# Minibinder substitutions against a Cellia C-type lectin domain

The binder covered a surface of a C-type lectin domain-containing protein from Cellia that was built around largely hydrophobic strands. Around them lay the target's N-terminus, a helix bearing lysines and another bearing polar side chains. The 85-residue minibinder met this surface with its second and third helices.

Target sequence: MVMNQVYVAFLHPLNFFESWQECNINGGYLASIESPAEQALVEKAMAKARNQTAVYYVGGTAIGRDGRWMWIGLNKEFAHRGYRNFYHDELNNISRGQNCLTVGNWDKPNRGKWDELECTTKVDGYICAFPVVADSAFVDARG

Starting binder: DDDDDDESDEEQAILSELARLLSELAALVASGDSSEAAVEELFDEFAELISDAHDTVSPSTRSQFFRYFGQLLALLRQYAERAAA

Co-folded model of the target and the binder:
Amino acid sequence: MVMNQVYVAFLHPLNFFESWQECNINGGYLASIESPAEQALVEKAMAKARNQTAVYYVGGTAIGRDGRWMWIGLNKEFAHRGYRNFYHDELNNISRGQNCLTVGNWDKPNRGKWDELECTTKVDGYICAFPVVADSAFVDARG
Amino acid sequence: DDDDDDESDEEQAILSELARLLSELAALVASGDSSEAAVEELFDEFAELISDAHDTVSPSTRSQFFRYFGQLLALLRQYAERAAA
Repeated sequence: MVMNQVYVAFLHPLNFFESWQECNINGGYLASIESPAEQALVEKAMAKARNQTAVYYVGGTAIGRDGRWMWIGLNKEFAHRGYRNFYHDELNNISRGQNCLTVGNWDKPNRGKWDELECTTKVDGYICAFPVVADSAFVDARG
Repeated sequence: DDDDDDESDEEQAILSELARLLSELAALVASGDSSEAAVEELFDEFAELISDAHDTVSPSTRSQFFRYFGQLLALLRQYAERAAA
């Protein structure tokens, strides 16, 4: 199996907390994006949805962490020099109250770029990751 | 031009297609000789239907989407276990 986990973009307007709960209830988690390969899979999921201007929550959050981002589904801080794909150039310069991460079907060249948003704002949808291989770290199981 | 519920007919068509895809995937998994590409293709078709329709369907149909999706995940996991053995 080349699939370690699968990604689905759901067009259902919810805030971050509701989106997080929906992913968990359905056996997954809000998607983490730690590599260009994972970004590509998230973009593939977004391309399947009929709304090609939609904005989606993913699992990045800095709530209660004073600007220190984590992937809530992995319970793991963003790696210090890890993969980033922000719409803007200023990483880690979090505005007060914008503690949740979105990805959007923006105009090129910005398709799939990340942006911060207040966590209580409803956006167009959310992206869940669902593990296919039993793995605590969701590591690629291709042998 | 006074059709009953065009949205209901559309929802039933989507549910029928999801059920068909599940049946095909179950057959591939049961065969024990299915290709990874065939499994991925069926997943992609299923995910496309869900992603495209999720916000336009009734709450009861949305619940059915998730029940079918749970079956899909179970089949993918069965496939992955056999590939690892």

All structures and binding outcomes here were computed, and none was measured. Each mutant was made from, and compared with, the best binder so far, called the working design. Substitutions always refer to the binder.

## S51T+H54Y

In helix 2, S51 hydrogen-bonded to the backbone of target A9 and touched A49, while H54 lay against target F10 and H12. The mutant was predicted to engage the target far more strongly than the starting binder, and it became the working design.

T51 kept the serine's contacts, packed against target A9 and formed a backbone hydrogen bond with target L11, replacing one from binder D55. Y54 retained the histidine's packing and hydrogen-bonded to target E22. The added methyl and the longer reach of tyrosine may both have helped, but their effects were not separated.

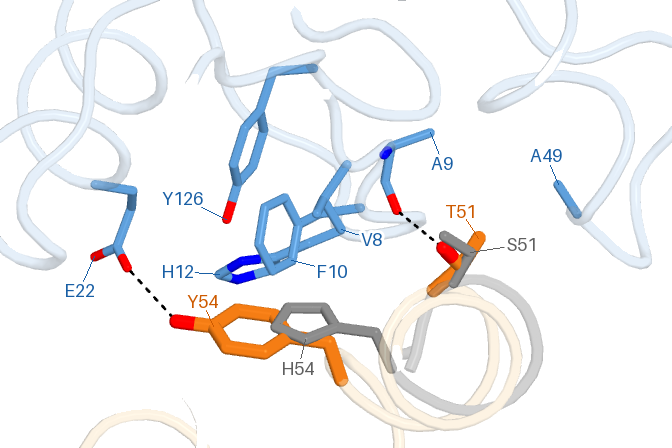
S51T+H54Y near target A9, F10, H12, E22 and A49, with old side chains in gray, new ones in orange and target residues in blue. Each close-up shows one of several predicted models, with close polar atoms joined by dashes; only those that persist from model to model count as bonds in the text.

## D55L+R77E

D55 in helix 2 rested on target H12, and R77 in helix 3 hydrogen-bonded to the backbone of target P131 and packed against V132. According to the model, the pair likely diminished binding sharply, and it was dropped.

L55 touched target H12 and P13, while E77 only grazed V132 and V133. Glutamate cannot donate a hydrogen bond to a backbone carbonyl as arginine can, which may explain part of the loss.

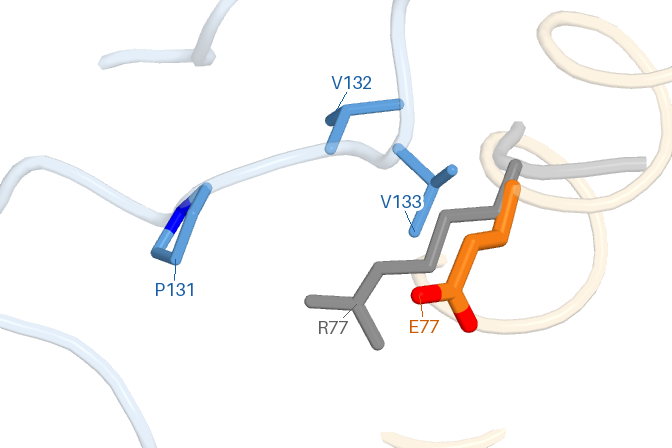
R77E beside target P131, V132 and V133.

## A47V

A47 in helix 2 sat against target K48. Introduced into the binder, valine severely compromised the predicted affinity and was not kept.

The mutant had no reliable bound arrangement. The helix probably lay too close to the target here to admit a branched side chain.

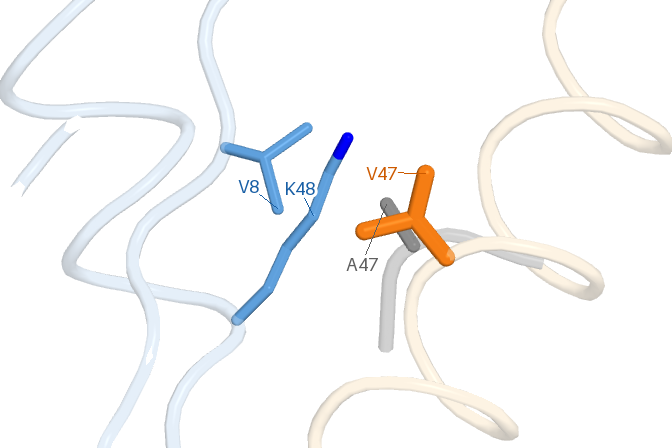
A47V with target V8 and K48.

## E40R+A47S

In helix 2, E40 brushed target M3, and A47 contacted target K48. The mutant performed worse than the working design in the prediction and was set aside.

R40 packed against target M3, while S47 touched V8 and hydrogen-bonded to K48. These added contacts did not explain the decline. A hydroxyl in a tight space, or a positive charge near the target's lysines, may have been costly.

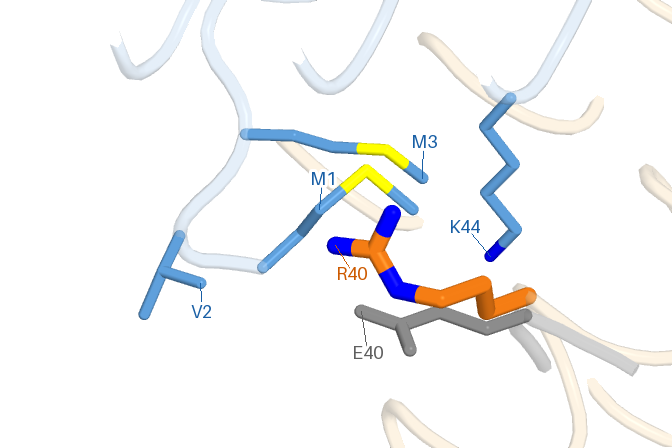
E40R near target M1, V2, M3 and K44.

## A47I+T51R

A47 lay against target K48, and T51 joined helix 2 to target A9, L11 and A49. This mutant was modelled as engaging the target much less strongly than the working design, which stayed in place.

No dependable complex emerged. Both substitutions put larger side chains where the chains met closely, so crowding at either was plausible.

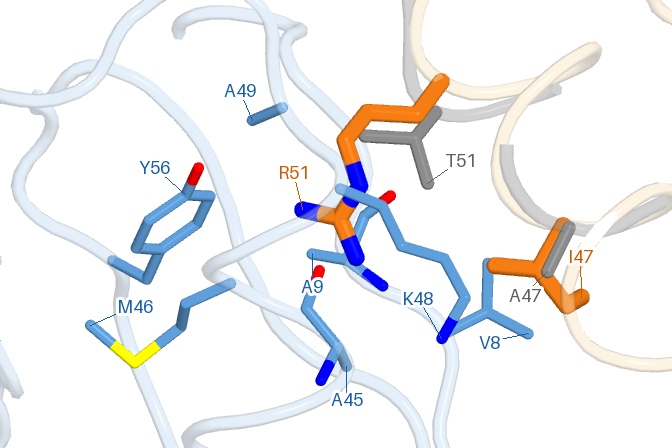
A47I+T51R overlaid on the working design's pose, near target V8, A9, A45, K48 and A49.

## D44L+R77M

D44 in helix 2 formed salt bridges with target K44 and K48, and R77 bonded to the backbone of target P131. The model suggested that the pair greatly weakened binding, so neither was retained.

The binder's placement became uncertain. Leucine and methionine cannot reproduce those polar interactions, although the loss could not be assigned to either alone.

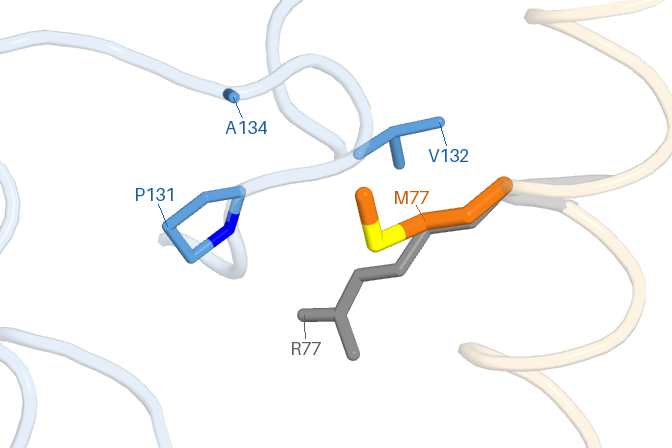
R77M overlaid on the working design's pose, beside target P131, V132 and A134.

## D55G

D55 leaned on target H12. Glycine improved the predicted affinity, and this mutant became the working design.

G55 made only faint contact with target L11 and H12, so new contacts did not explain the gain. Removing the side chain may have relieved crowding or the cost of partly burying a charge.

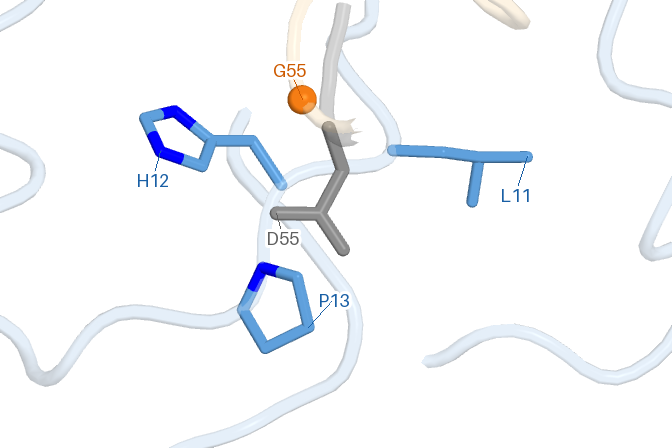
D55G next to target L11, H12 and P13.

## Y79V+A80L

Late in helix 3, Y79 packed against target M1, and A80 skimmed target V132 and V133. The mutant's computed performance was about on par with the working design, and it was not adopted.

V79 had no consistent contact, L80 packed against target V132 and V133, and binder L76 lost target V6. The changes may have offset each other, or this edge may have mattered little.

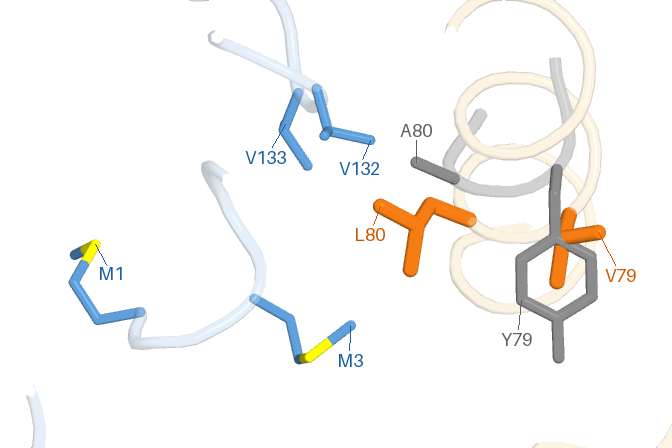
Y79V+A80L with target M1, M3, V132 and V133.

## E40G+R62P

E40 now touched target M1, while R62 in helix 3 lightly met target H12. The mutant was predicted to bind far less strongly and was discarded.

G40 only grazed target M1, and P62 made no lasting contact. Such small contact changes hardly explained the drop. Glycine and proline both tend to destabilize helices, so the binder's fold may have suffered.

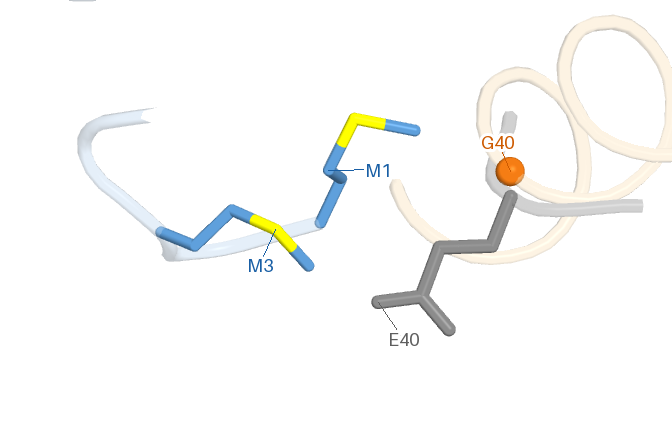
E40G near target M1 and M3.

## S63K

S63 in helix 3 had no regular partner on the target. From the model, lysine likely had little effect on binding, and the working design was unchanged.

K63 also stayed clear of the target, consistent with a position outside the interface.

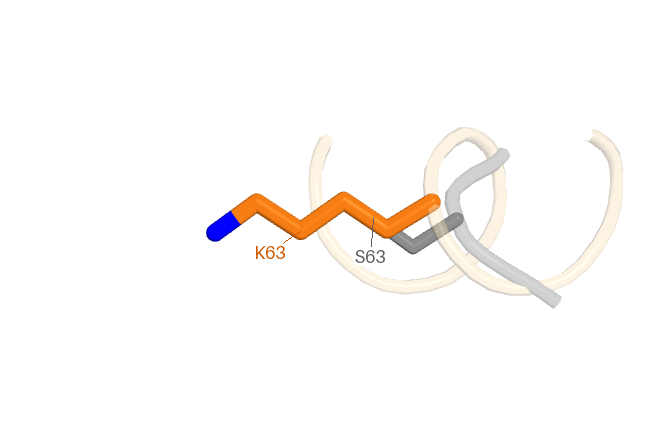
S63K, with no target residue close enough to be drawn.

## D52N+F66S

D52 in helix 2 packed against target R50 and hydrogen-bonded to its backbone. F66 in helix 3 rested on target I25 and N26. Together, the substitutions improved the computed affinity, and both entered the working design.

N52 hydrogen-bonded to the backbone of target K48 and R50 and packed against A49 and R50. S66 hydrogen-bonded to target N26. Binder R62 also settled against target H12, while binder E36 lost a bond to the M1 backbone. An amide can donate to backbone carbonyls, and serine suits a polar neighbor, so either could have contributed.

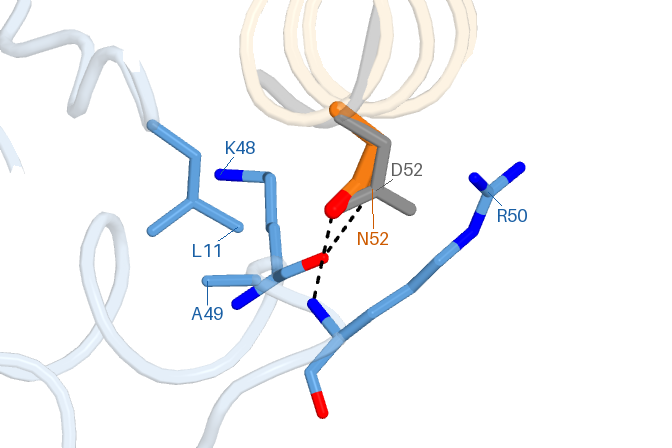
D52N with target L11, K48, A49 and R50.

## E36K+F43M

In helix 2, E36 touched target M1, and F43 covered target V6 and V8. The mutant was predicted to perform about as well as the working design and was not carried forward.

K36 scarcely reached target M1, M43 kept only V6, and binder L76 lost target V132. Methionine apparently supplied enough hydrophobic cover, and the N-terminal contact seemed dispensable.

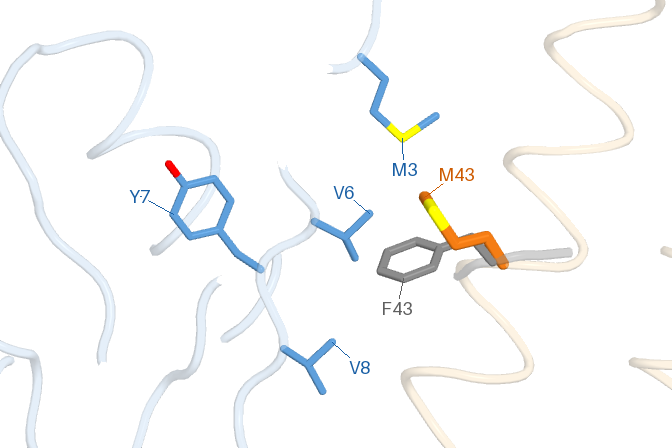
F43M near target M3, V6, Y7 and V8.

## T56R

T56 in helix 2 made no persistent target contact. The mutant was modelled as engaging the target about as strongly as the working design, which was retained.

R56 came near the like charge of target R50, and binder E36 regained its bond to the target M1 backbone. Any repulsion was presumably weak, since long side chains can turn toward solvent.

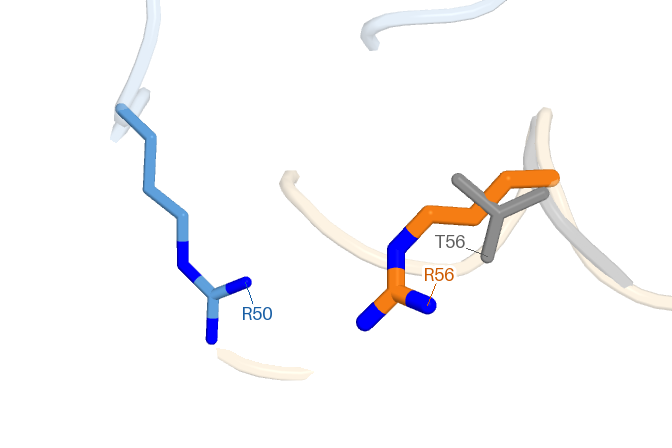
T56R and target R50.

## A47Y+R77K

A47 abutted target K48, and R77 hydrogen-bonded to the backbone of target P131. The model indicated much weaker binding, and the pair was rejected.

The binder shifted on the target. Y47 packed against target V8, A45 and K48 and bonded to the backbone of A9 and A45, while K77 touched V132 but lost the P131 bond. Binder G55 gained a backbone bond to target L11, but F43 lost target V8, and D44 and E48 stopped packing against target K48. The ring probably displaced helix 2, although the lysine may have shared the blame.

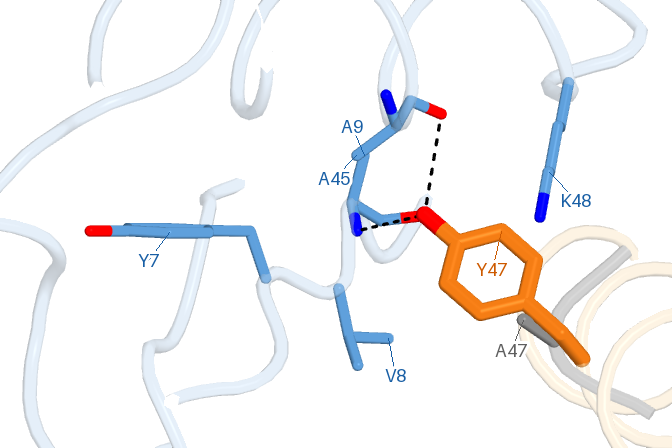
A47Y among target Y7, V8, A9, A45 and K48.

## E7P+T56R

Neither E7 in helix 1 nor T56 consistently touched the target. With both replaced, predicted affinity was roughly conserved, and the working design stood.

P7 stayed off the interface, and R56 again approached target R50. Proline was probably tolerated because it lay near the start of the chain, away from the binding helices.

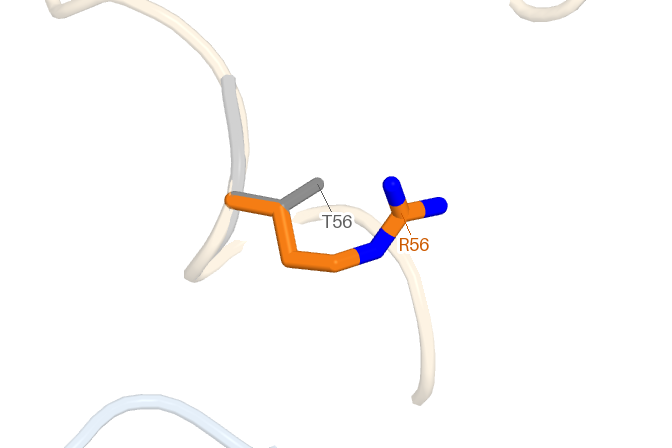
T56R in the E7P+T56R mutant, with no target residue close enough to be drawn.

## I50V+A83E

I50 in helix 2 packed against target F10, whereas A83 at the end of helix 3 had no steady contact. The mutant was computed to be about level with the working design and was not kept.

V50 still met target F10, E83 remained free, and binder E36 bonded to the target M1 backbone. The shorter hydrophobic side chain apparently sufficed.

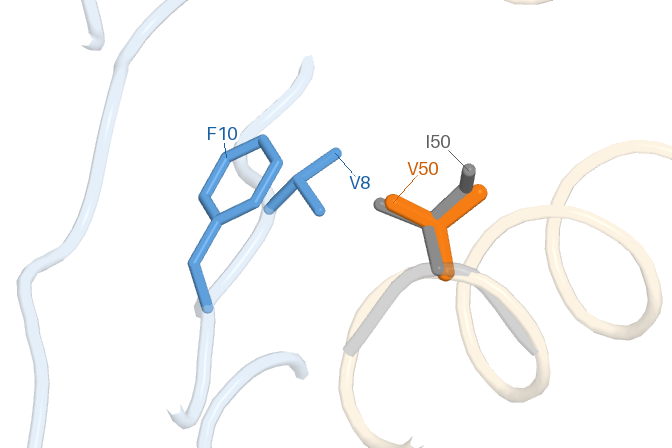
I50V beside target V8 and F10.

## The resulting design

The best design carried S51T+D52N+H54Y+D55G+F66S. Its predicted binding was far better than that of the starting binder, and its interface was modelled with confidence.

Final binder: DDDDDDESDEEQAILSELARLLSELAALVASGDSSEAAVEELFDEFAELITNAYGTVSPSTRSQFSRYFGQLLALLRQYAERAAA

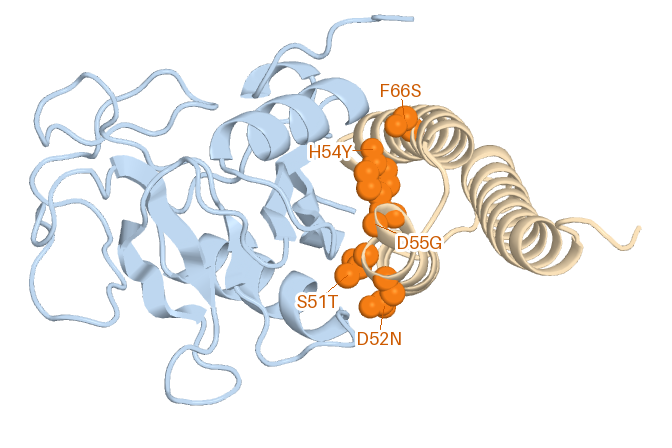
The final complex, with the target in pale blue, the binder in pale orange and side chains that differ from the start as orange spheres.

## What the predictions favor

The predictions favored a close fit of helix 2 against the target. That meant alanine at binder position 47, threonine at 51 against target A9 and L11, and glycine at 55. Polar partners surrounded this fit: binder D44 for target K44 and K48, N52 for the K48 and R50 backbone, Y54 for E22 and N26, S66 for N26, and R77 for the P131 backbone. Apart from alanine 47 and glycine 55, these preferences rested on paired substitutions.

Hydrophobic binder residues 43, 50, 69, 73 and 76 covered target V6, V8, F10, F130 and V132. Methionine at 43 and valine at 50 were tolerated, while the others went untested. Changes at binder positions 7, 36, 56, 63, 79, 80 and 83 made little predicted difference.

The predictions argued against enlarging residue 47 and, less directly, against arginine at 51, replacing D44 or R77, or putting glycine at 40 together with proline at 62. Extra contacts alone did not ensure better predicted binding.